# A nanobody against an L7ae-like protein, substitution by substitution

A methionine on a strand of the target lies against the nanobody's CDR3 loop, offering both a side chain to pack against and a backbone to hydrogen-bond with. The target is the 50S ribosomal protein L7ae-like protein from Oscillospiraceae. All structures and binding effects here are computed by a model, not measured.

Target sequence: MCRSMPMYRRKKMSSKLTDCDNLVVGVRQAKRLLSERNVSKAYIAKDADPYITDPIIKKLKKLDIETEMVPSKKELGKMCKIDVDAAIAVIKKN

Starting nanobody: QVQLQESGGGLVQAGGSLRLSCAASGSTISGRTMGWYRQAPGKQREFVAISLLGATSYAGSVKGRFTISRDNAKNTVYLQMNSLEPEDTAVYYCNVFVGLDEYWGQGTQVTVSA

A model of the two together, with the target as the first chain:
Amino acid sequence: MCRSMPMYRRKKMSSKLTDCDNLVVGVRQAKRLLSERNVSKAYIAKDADPYITDPIIKKLKKLDIETEMVPSKKELGKMCKIDVDAAIAVIKKN
Amino acid sequence: QVQLQESGGGLVQAGGSLRLSCAASGSTISGRTMGWYRQAPGKQREFVAISLLGATSYAGSVKGRFTISRDNAKNTVYLQMNSLEPEDTAVYYCNVFVGLDEYWGQGTQVTVSA
């Protein structure tokens, strides 16, 4: 079960599939965590703008990071328990 | 090769129920995004339900009436359809993502009579 993001999003919740405490949403956050080599898995929305997602997919492949497609930004946002669409979500290592 | 086989469709009266099954082979469904879609005659295929990371989401028109579930041991995903209406008549398709690749079943017909 992925837990919703509270206002200040502190880590303290139990983890399931890929640990909801380690789930980070957004292009900017994904790029940052990738540069820190702190990503264990990524989710990419199929309907996201390729201009935004293709560079990230290329880096994910180069770093050999497990990547899973999700049908849409709307559904990825719902999976991440946010009220907005999400193009990318990642699971951080630490 | 990943293959999906839907079953459980048929003719049912309005108000009735059906359970669709989608058996997968060639890949485990554990940890994968799986979904149900439907296409009525003359319309575009539309989203029905999705299961990802233990979470589920539904189209507004089926929320509260349809339930997606899965049995990882049987490598099968289900769609329980209750309180069926004539507007639910469609071919229902199962779908899975394995990495960046998307796979579809051949579909199963559901017909709801008034």
């Amino acid at each position: 079960m992925c837990r919703s993001m509270p206002m200040y999003r502190r880590k303290k919740m139990s983890s399931k599939l890929t640990d909801c405490d380690n789930l980070v949403v957004g292009v900017r956050q994904a790029k940052r965590l990738l540069s820190e080599r702190n990503v264990s898995k990524a989710y990419i929305a199929k309907d996201a703008d390729p201009y935004i997602t293709d560079p990230i997919i290329k880096k994910l492949k180069k770093l050999d990071i497990e990547t899973e497609m999700v049908p849409s930004k709307k559904e990825l946002g719902k999976m991440c328990k946010i009220d907005v669409d999400a193009a990318i979500a990642v699971i951080k290592k630490n | 090769q990943v293959q999906l086989q839907e079953s459980g469709g048929g003719l049912v009266q309005a108000g009735g129920s059906l359970r669709l099954s989608c058996a997968a082979s060639g890949s485990t469904i554990s940890g994968r995004t799986m979904g149900w879609y439907r296409q009525a005659p003359g319309k575009q295929r539309e989203f029905v339900a999705i299961s990802l990371l233990g979470a589920t989401s539904y189209a507004g028109s089926v929320k509260g009436r349809f339930t997606i579930s899965r049995d990882n041991a049987k490598n099968t995903v289900y769609l329980q359809m209750n309180s069926l209406e004539p507007e639910d008549t469609a071919v229902y398709y199962c779908n899975v993502f394995v990495g960046l690749d998307e796979y579809w079943g051949q579909g199963t017909q559901v017909t709801v009579s008034a």

Numbering is sequential along each chain, not by an antibody scheme. In the binder's CDR3, Phe97, Gly99 and Leu100 gather around that methionine, target Met69. CDR1 reaches target Glu68 and Pro71, while CDR2 meets a target helix carrying Glu75, Lys78 and Met79. Each variant is compared with the reference, the best design so far, which is initially the starting nanobody. All substitutions are in the binder.

## Ser57 to Lys

Changing Ser57 to Lys weakens predicted binding. This CDR2 serine hydrogen-bonds to target Glu75 and Lys78. The variant cannot be placed reliably, but repulsion between the new lysine and target Lys78 is a plausible cause.

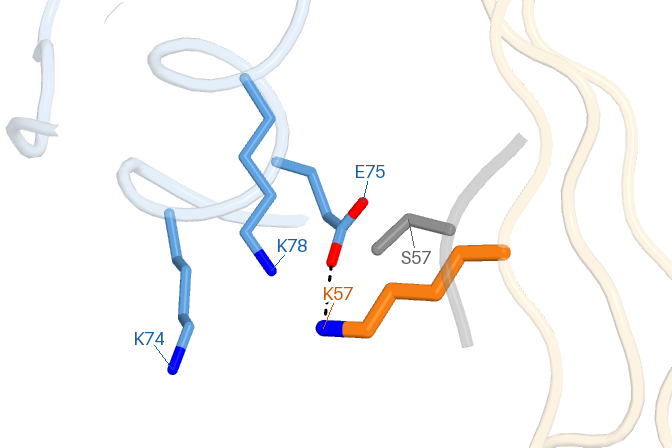
Ser57 to Lys, with the old side chain gray, the new one orange, and target Lys74, Glu75 and Lys78 blue. Throughout, dashed lines are the polar contacts of just the one model drawn; the description keeps to bonds found in a majority of the models.

## Phe97 to Asp

Predicted affinity falls sharply when Phe97 becomes Asp. The ring rests against target Lys46, Met69 and Pro71. No dependable complex emerges with aspartate, whose small, charged side chain probably cannot replace that nonpolar packing, even near a lysine.

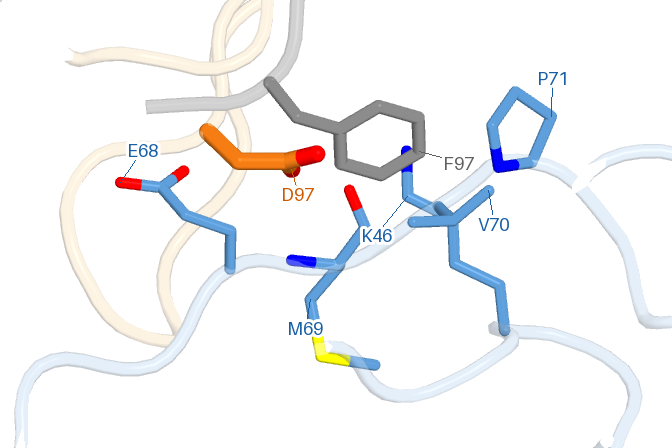
Phe97 to Asp beside target Lys46, Met69 and Pro71.

## Ile50 to Thr and Leu52 to Lys

With Ile50 to Thr and Leu52 to Lys, the nanobody is much less likely to bind, by the model. In CDR2, Ile50 covers target Pro71 and Glu75, and Leu52 covers target Val70 and Met79. Polar replacements may suit this largely nonpolar patch poorly, though their placement is uncertain and their effects are inseparable.

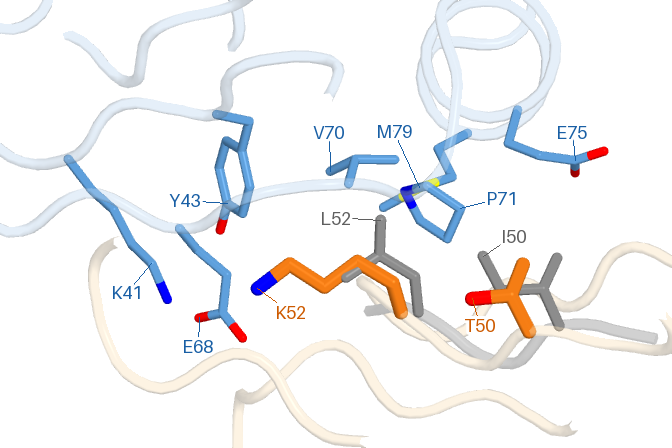
Ile50 to Thr and Leu52 to Lys near target Val70, Pro71, Glu75 and Met79.

## Gly54 to Ala and Phe97 to Gly

Pairing Gly54 to Ala with Phe97 to Gly makes predicted binding far weaker. Gly54 in CDR2 has no stable contact to lose, whereas glycine at 97 removes the whole ring. Lost packing is the likelier cause, but there is no trustworthy structure to check.

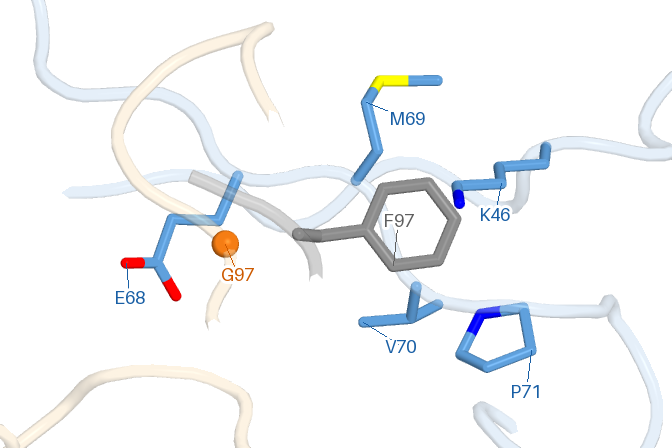
Phe97 to Gly facing target Lys46, Met69 and Pro71.

## Leu100 to Gly

Leu100 to Gly brings a large fall in predicted affinity. Leucine leans on target Met69, and without it the model finds no convincing arrangement. Glycine removes that side chain and may also loosen CDR3.

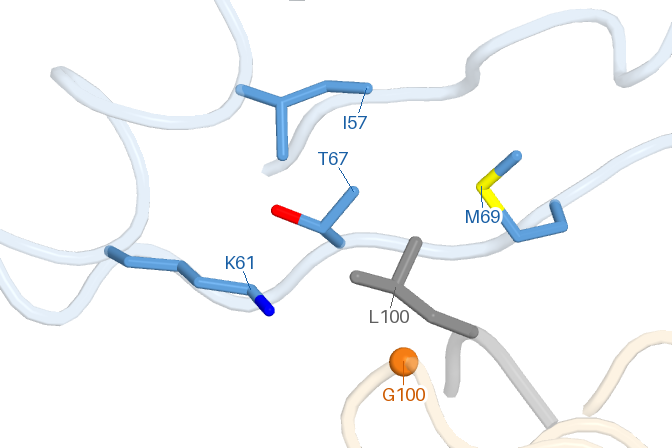
Leu100 to Gly with target Ile57, Lys61, Thr67 and Met69.

## Phe97 to Ile and Gly99 to Ala

The model makes binding much less likely for Phe97 to Ile with Gly99 to Ala. The backbone of Gly99 hydrogen-bonds to target Glu68 and Met69. An added methyl could disturb those bonds, and isoleucine could fit worse than a flat ring; the uncertain structure leaves both possibilities open.

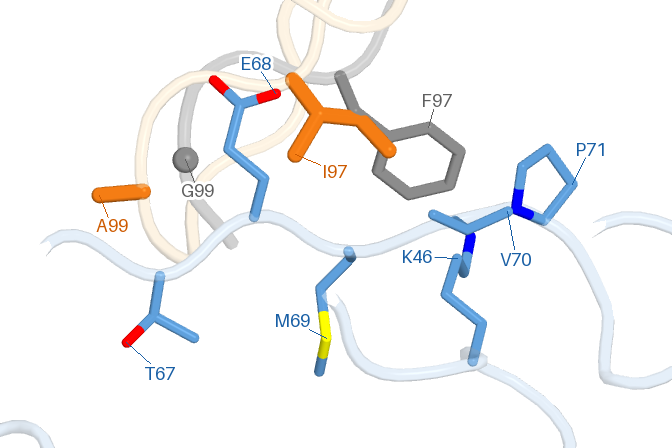
Phe97 to Ile and Gly99 to Ala along target Glu68, Met69 and Pro71.

## Gly54 to Tyr and Phe97 to Trp

Predicted binding is weaker with Gly54 to Tyr and Phe97 to Trp. Both add bulk, one where there is no steady contact and one against target Lys46, Met69 and Pro71. Neither new ring is placed reliably, and neither can be blamed alone.

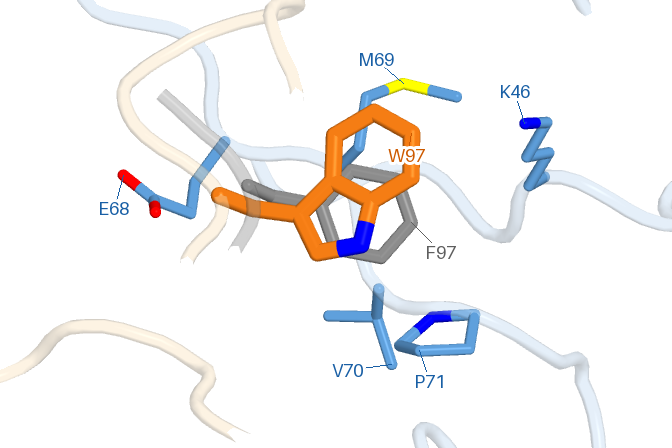
Phe97 to Trp near target Lys46, Met69 and Pro71.

## Phe97 to Met

Phe97 to Met lowers predicted affinity. Methionine stays nonpolar but offers target Met69 and Pro71 a flexible chain in place of a broad ring. Its contacts are unresolved, although a smaller loss than with aspartate suggests that nonpolar character helps.

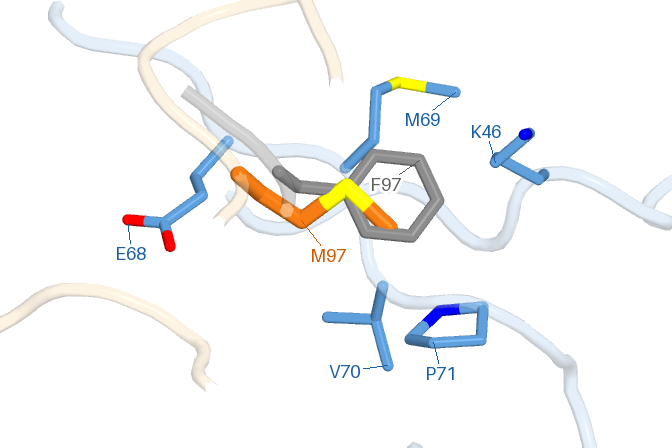
Phe97 to Met alongside target Lys46, Met69 and Pro71.

## Thr33 to Ser and Phe97 to Trp

Combining Thr33 to Ser with Phe97 to Trp leaves the nanobody less likely to bind, by the model. Thr33 in CDR1 and Phe97 both touch target Pro71, so packing there may suffer. The modelled complex is too uncertain to say how.

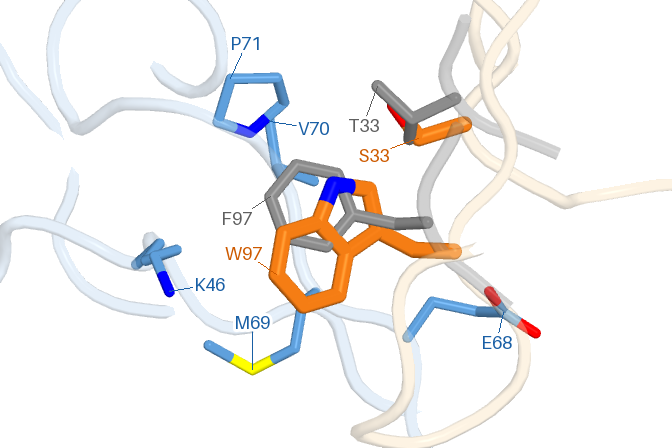
Thr33 to Ser and Phe97 to Trp around target Met69 and Pro71.

## Arg32 to Lys and Ser57 to His

Predicted affinity falls with Arg32 to Lys and Ser57 to His. Arg32 in CDR1 forms a salt bridge with target Glu68. Lysine keeps the charge with a different geometry, and histidine may be too bulky to reproduce serine's hydrogen bonds. No reliable structure distinguishes these explanations.

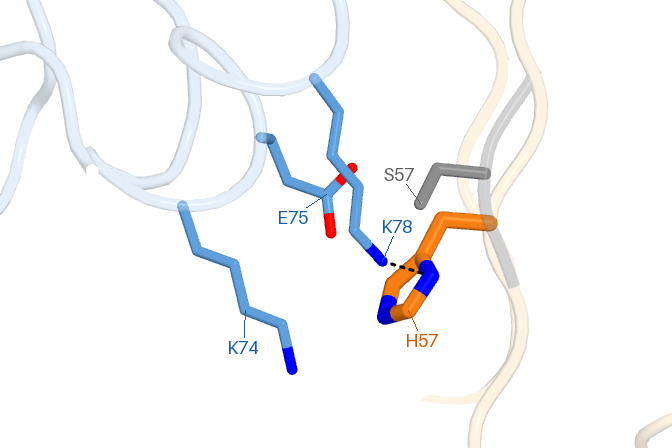
Ser57 to His by target Lys74, Glu75 and Lys78.

## Ser57 to Asp

Changing Ser57 to Asp strengthens predicted binding. Hydrogen bonds to target Glu75 and Lys78 give way to a salt bridge with Lys78 and packing against Glu75. The attraction apparently outweighs the like charge of Glu75, which fits the opposite result with lysine. This variant becomes the reference.

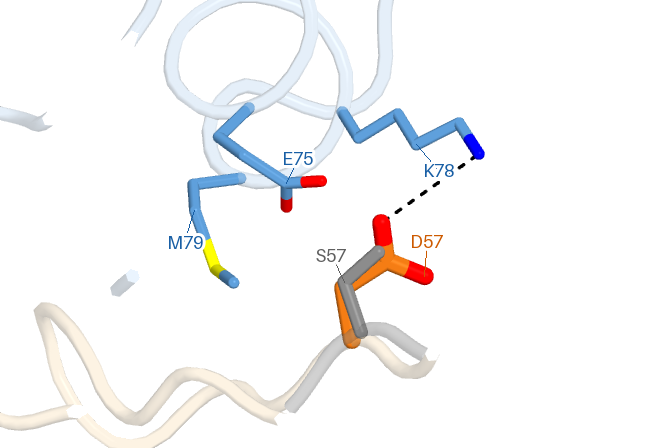
Ser57 to Asp beside target Glu75, Lys78 and Met79.

## Phe97 to Trp and Leu100 to Tyr

Predicted affinity rises with Phe97 to Trp and Leu100 to Tyr. Trp97 keeps the packing on target Lys46, Met69 and Pro71, though not Val70. Where leucine reaches target Thr67 and Met69, Tyr100 also covers Ile57 and Lys61 on a target helix and hydrogen-bonds to Thr67. Elsewhere, binder Glu102 loses its salt bridge to target Lys46.

Tyrosine's wider reach is a tempting explanation, since Trp97 fares worse in the earlier pairings, but neither substitution is tested alone. Both are carried forward.

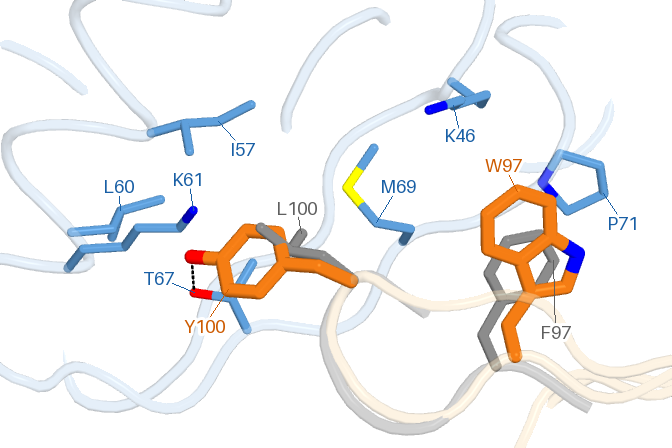
Phe97 to Trp and Leu100 to Tyr among target Lys46, Ile57, Lys61, Thr67 and Met69.

## Gly31 to Asp

Gly31 to Asp makes the nanobody more likely to bind, by the model. This CDR1 glycine has no persistent contact, and aspartate only grazes target Glu68, so the contacts do not explain the gain. Asp31 joins the reference.

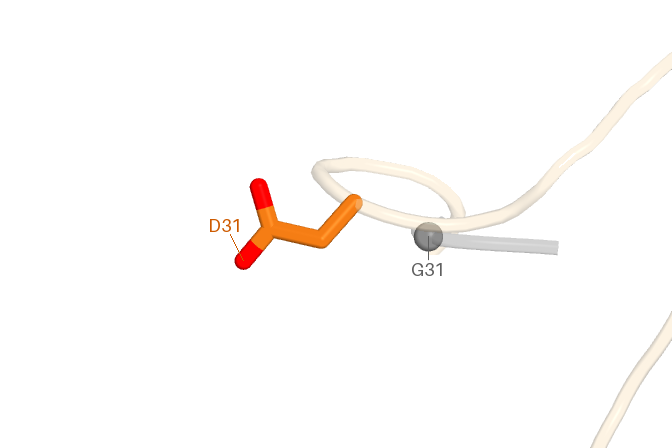
Gly31 to Asp, with no target residue near enough to draw.

## Asp57 to Glu

Predicted binding is far weaker when Asp57 becomes Glu. In the current reference, aspartate forms salt bridges with target Lys74 and Lys78. Glutamate keeps both, but its packing shifts from target Glu75 and Lys78 to Lys74. The longer chain may fit less snugly, though that hardly explains so large a loss.

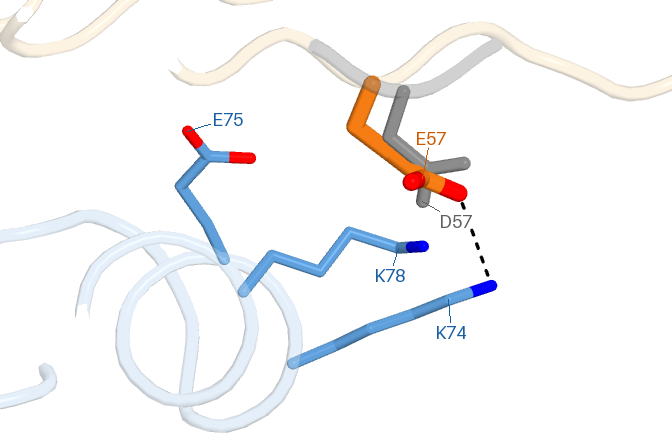
Asp57 to Glu facing target Lys74, Glu75 and Lys78.

## Thr33 to Phe and Ala55 to Arg

Thr33 to Phe with Ala55 to Arg sends predicted affinity steeply down. Phe33 extends from target Pro71 to Val70 and Glu75, while position 55 in CDR2 trades target Lys78 for Met79 and Lys81. Meanwhile, binder Ile50, Leu53 and Asp57 lose their respective contacts with target Pro71, Met79 and Lys74. The added bulk may displace useful neighbours.

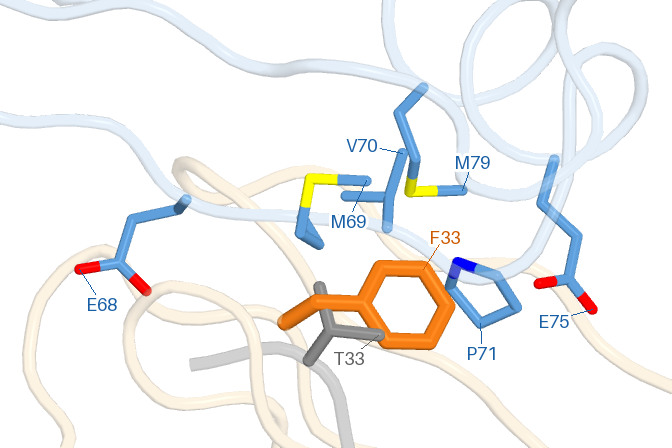
Thr33 to Phe near target Val70, Pro71 and Glu75.

## Asp31 to Leu and Ile50 to Gln

By the model, Asp31 to Leu with Ile50 to Gln makes binding far less likely. The Leu31 backbone hydrogen-bonds to target Lys41 and Tyr43, and Gln50 keeps isoleucine's partners while adding a hydrogen bond to target Glu75. However, binder Asp57 loses its bridge to target Lys74. That loss, or the cost of burying an amide, may outweigh the new bonds.

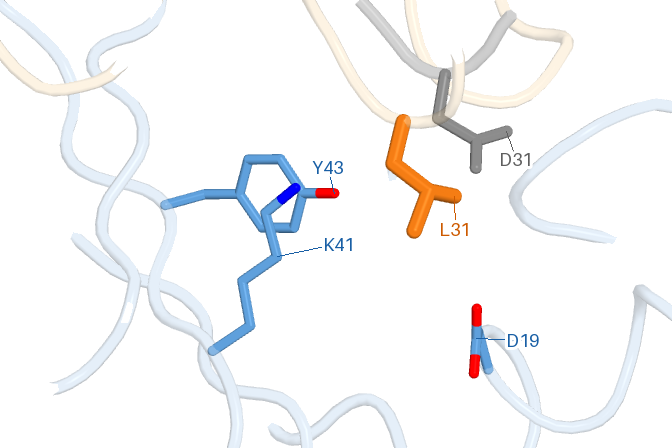
Asp31 to Leu with target Asp19, Lys41 and Tyr43.

## Ile50 to Val and Leu52 to Phe

Predicted binding weakens greatly with Ile50 to Val and Leu52 to Phe. Position 50 exchanges target Pro71 for Met79, and position 52 exchanges target Glu75 for Tyr43 and Val70. The bridge from binder Asp57 to target Lys74 again disappears. Both replacements are nonpolar, which suggests that shape matters here too.

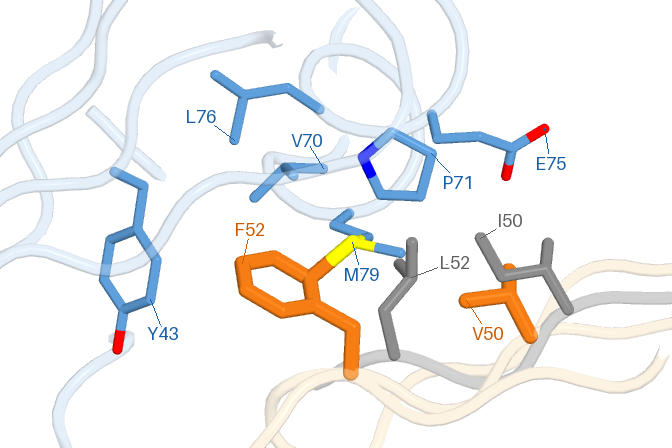
Ile50 to Val and Leu52 to Phe among target Tyr43, Val70, Pro71 and Met79.

## Thr33 to Ser and Asp57 to Asn

Predicted affinity falls a long way with Thr33 to Ser and Asp57 to Asn. Lacking threonine's methyl, Ser33 merely brushes target Met69 and Pro71. Neutral Asn57 still rests on target Lys78 but forms neither salt bridge. Either loss could contribute.

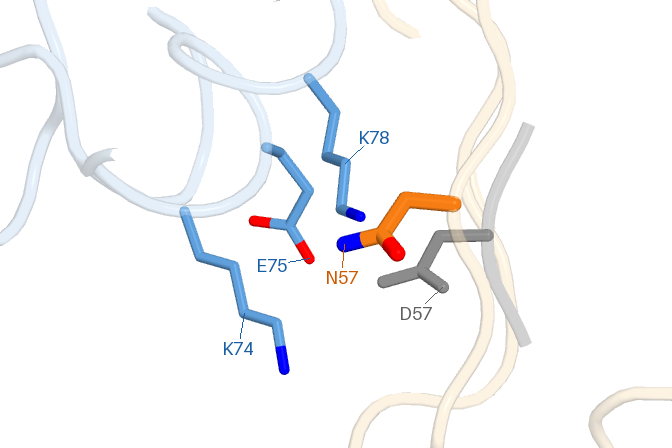
Asp57 to Asn alongside target Lys74, Glu75 and Lys78.

## The resulting design

The best design carries Gly31 to Asp, Ser57 to Asp, Phe97 to Trp and Leu100 to Tyr. Its predicted binding is far stronger than that of the starting nanobody, and its interface is modelled with moderate confidence.

Final sequence: QVQLQESGGGLVQAGGSLRLSCAASGSTISDRTMGWYRQAPGKQREFVAISLLGATDYAGSVKGRFTISRDNAKNTVYLQMNSLEPEDTAVYYCNVWVGYDEYWGQGTQVTVSA

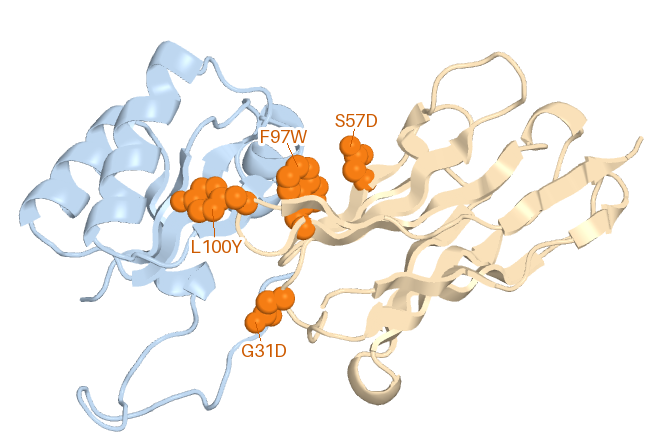
The whole final complex, with the target pale blue, the binder pale orange and the side chains that differ from the start as orange spheres.

## What this target wants from a binder

Around target Met69, the predictions favor aromatic side chains in CDR3: a ring at 97 against target Lys46 and Pro71, and a tyrosine at 100 reaching target Ile57, Lys61 and Thr67. Between them, binder Gly99 pairs with the target's backbone.

At binder position 57, they favor a short, negatively charged side chain facing target Lys74 and Lys78. Aspartate is also favored at binder position 31, for unclear reasons. Binder Thr33, Ile50 and Leu52 cover target Pro71, Glu75 and Met79, and binder Arg32 bridges to target Glu68, although the case for keeping these four rests on paired substitutions.

The predictions argue against removing the ring at binder position 97, stripping the side chain from 100, placing lysine or glutamate at 57, or reshaping 50 and 52 together. Extra contacts alone are a poor guide, since several variants add them while losing existing ones, and their predicted affinity falls sharply.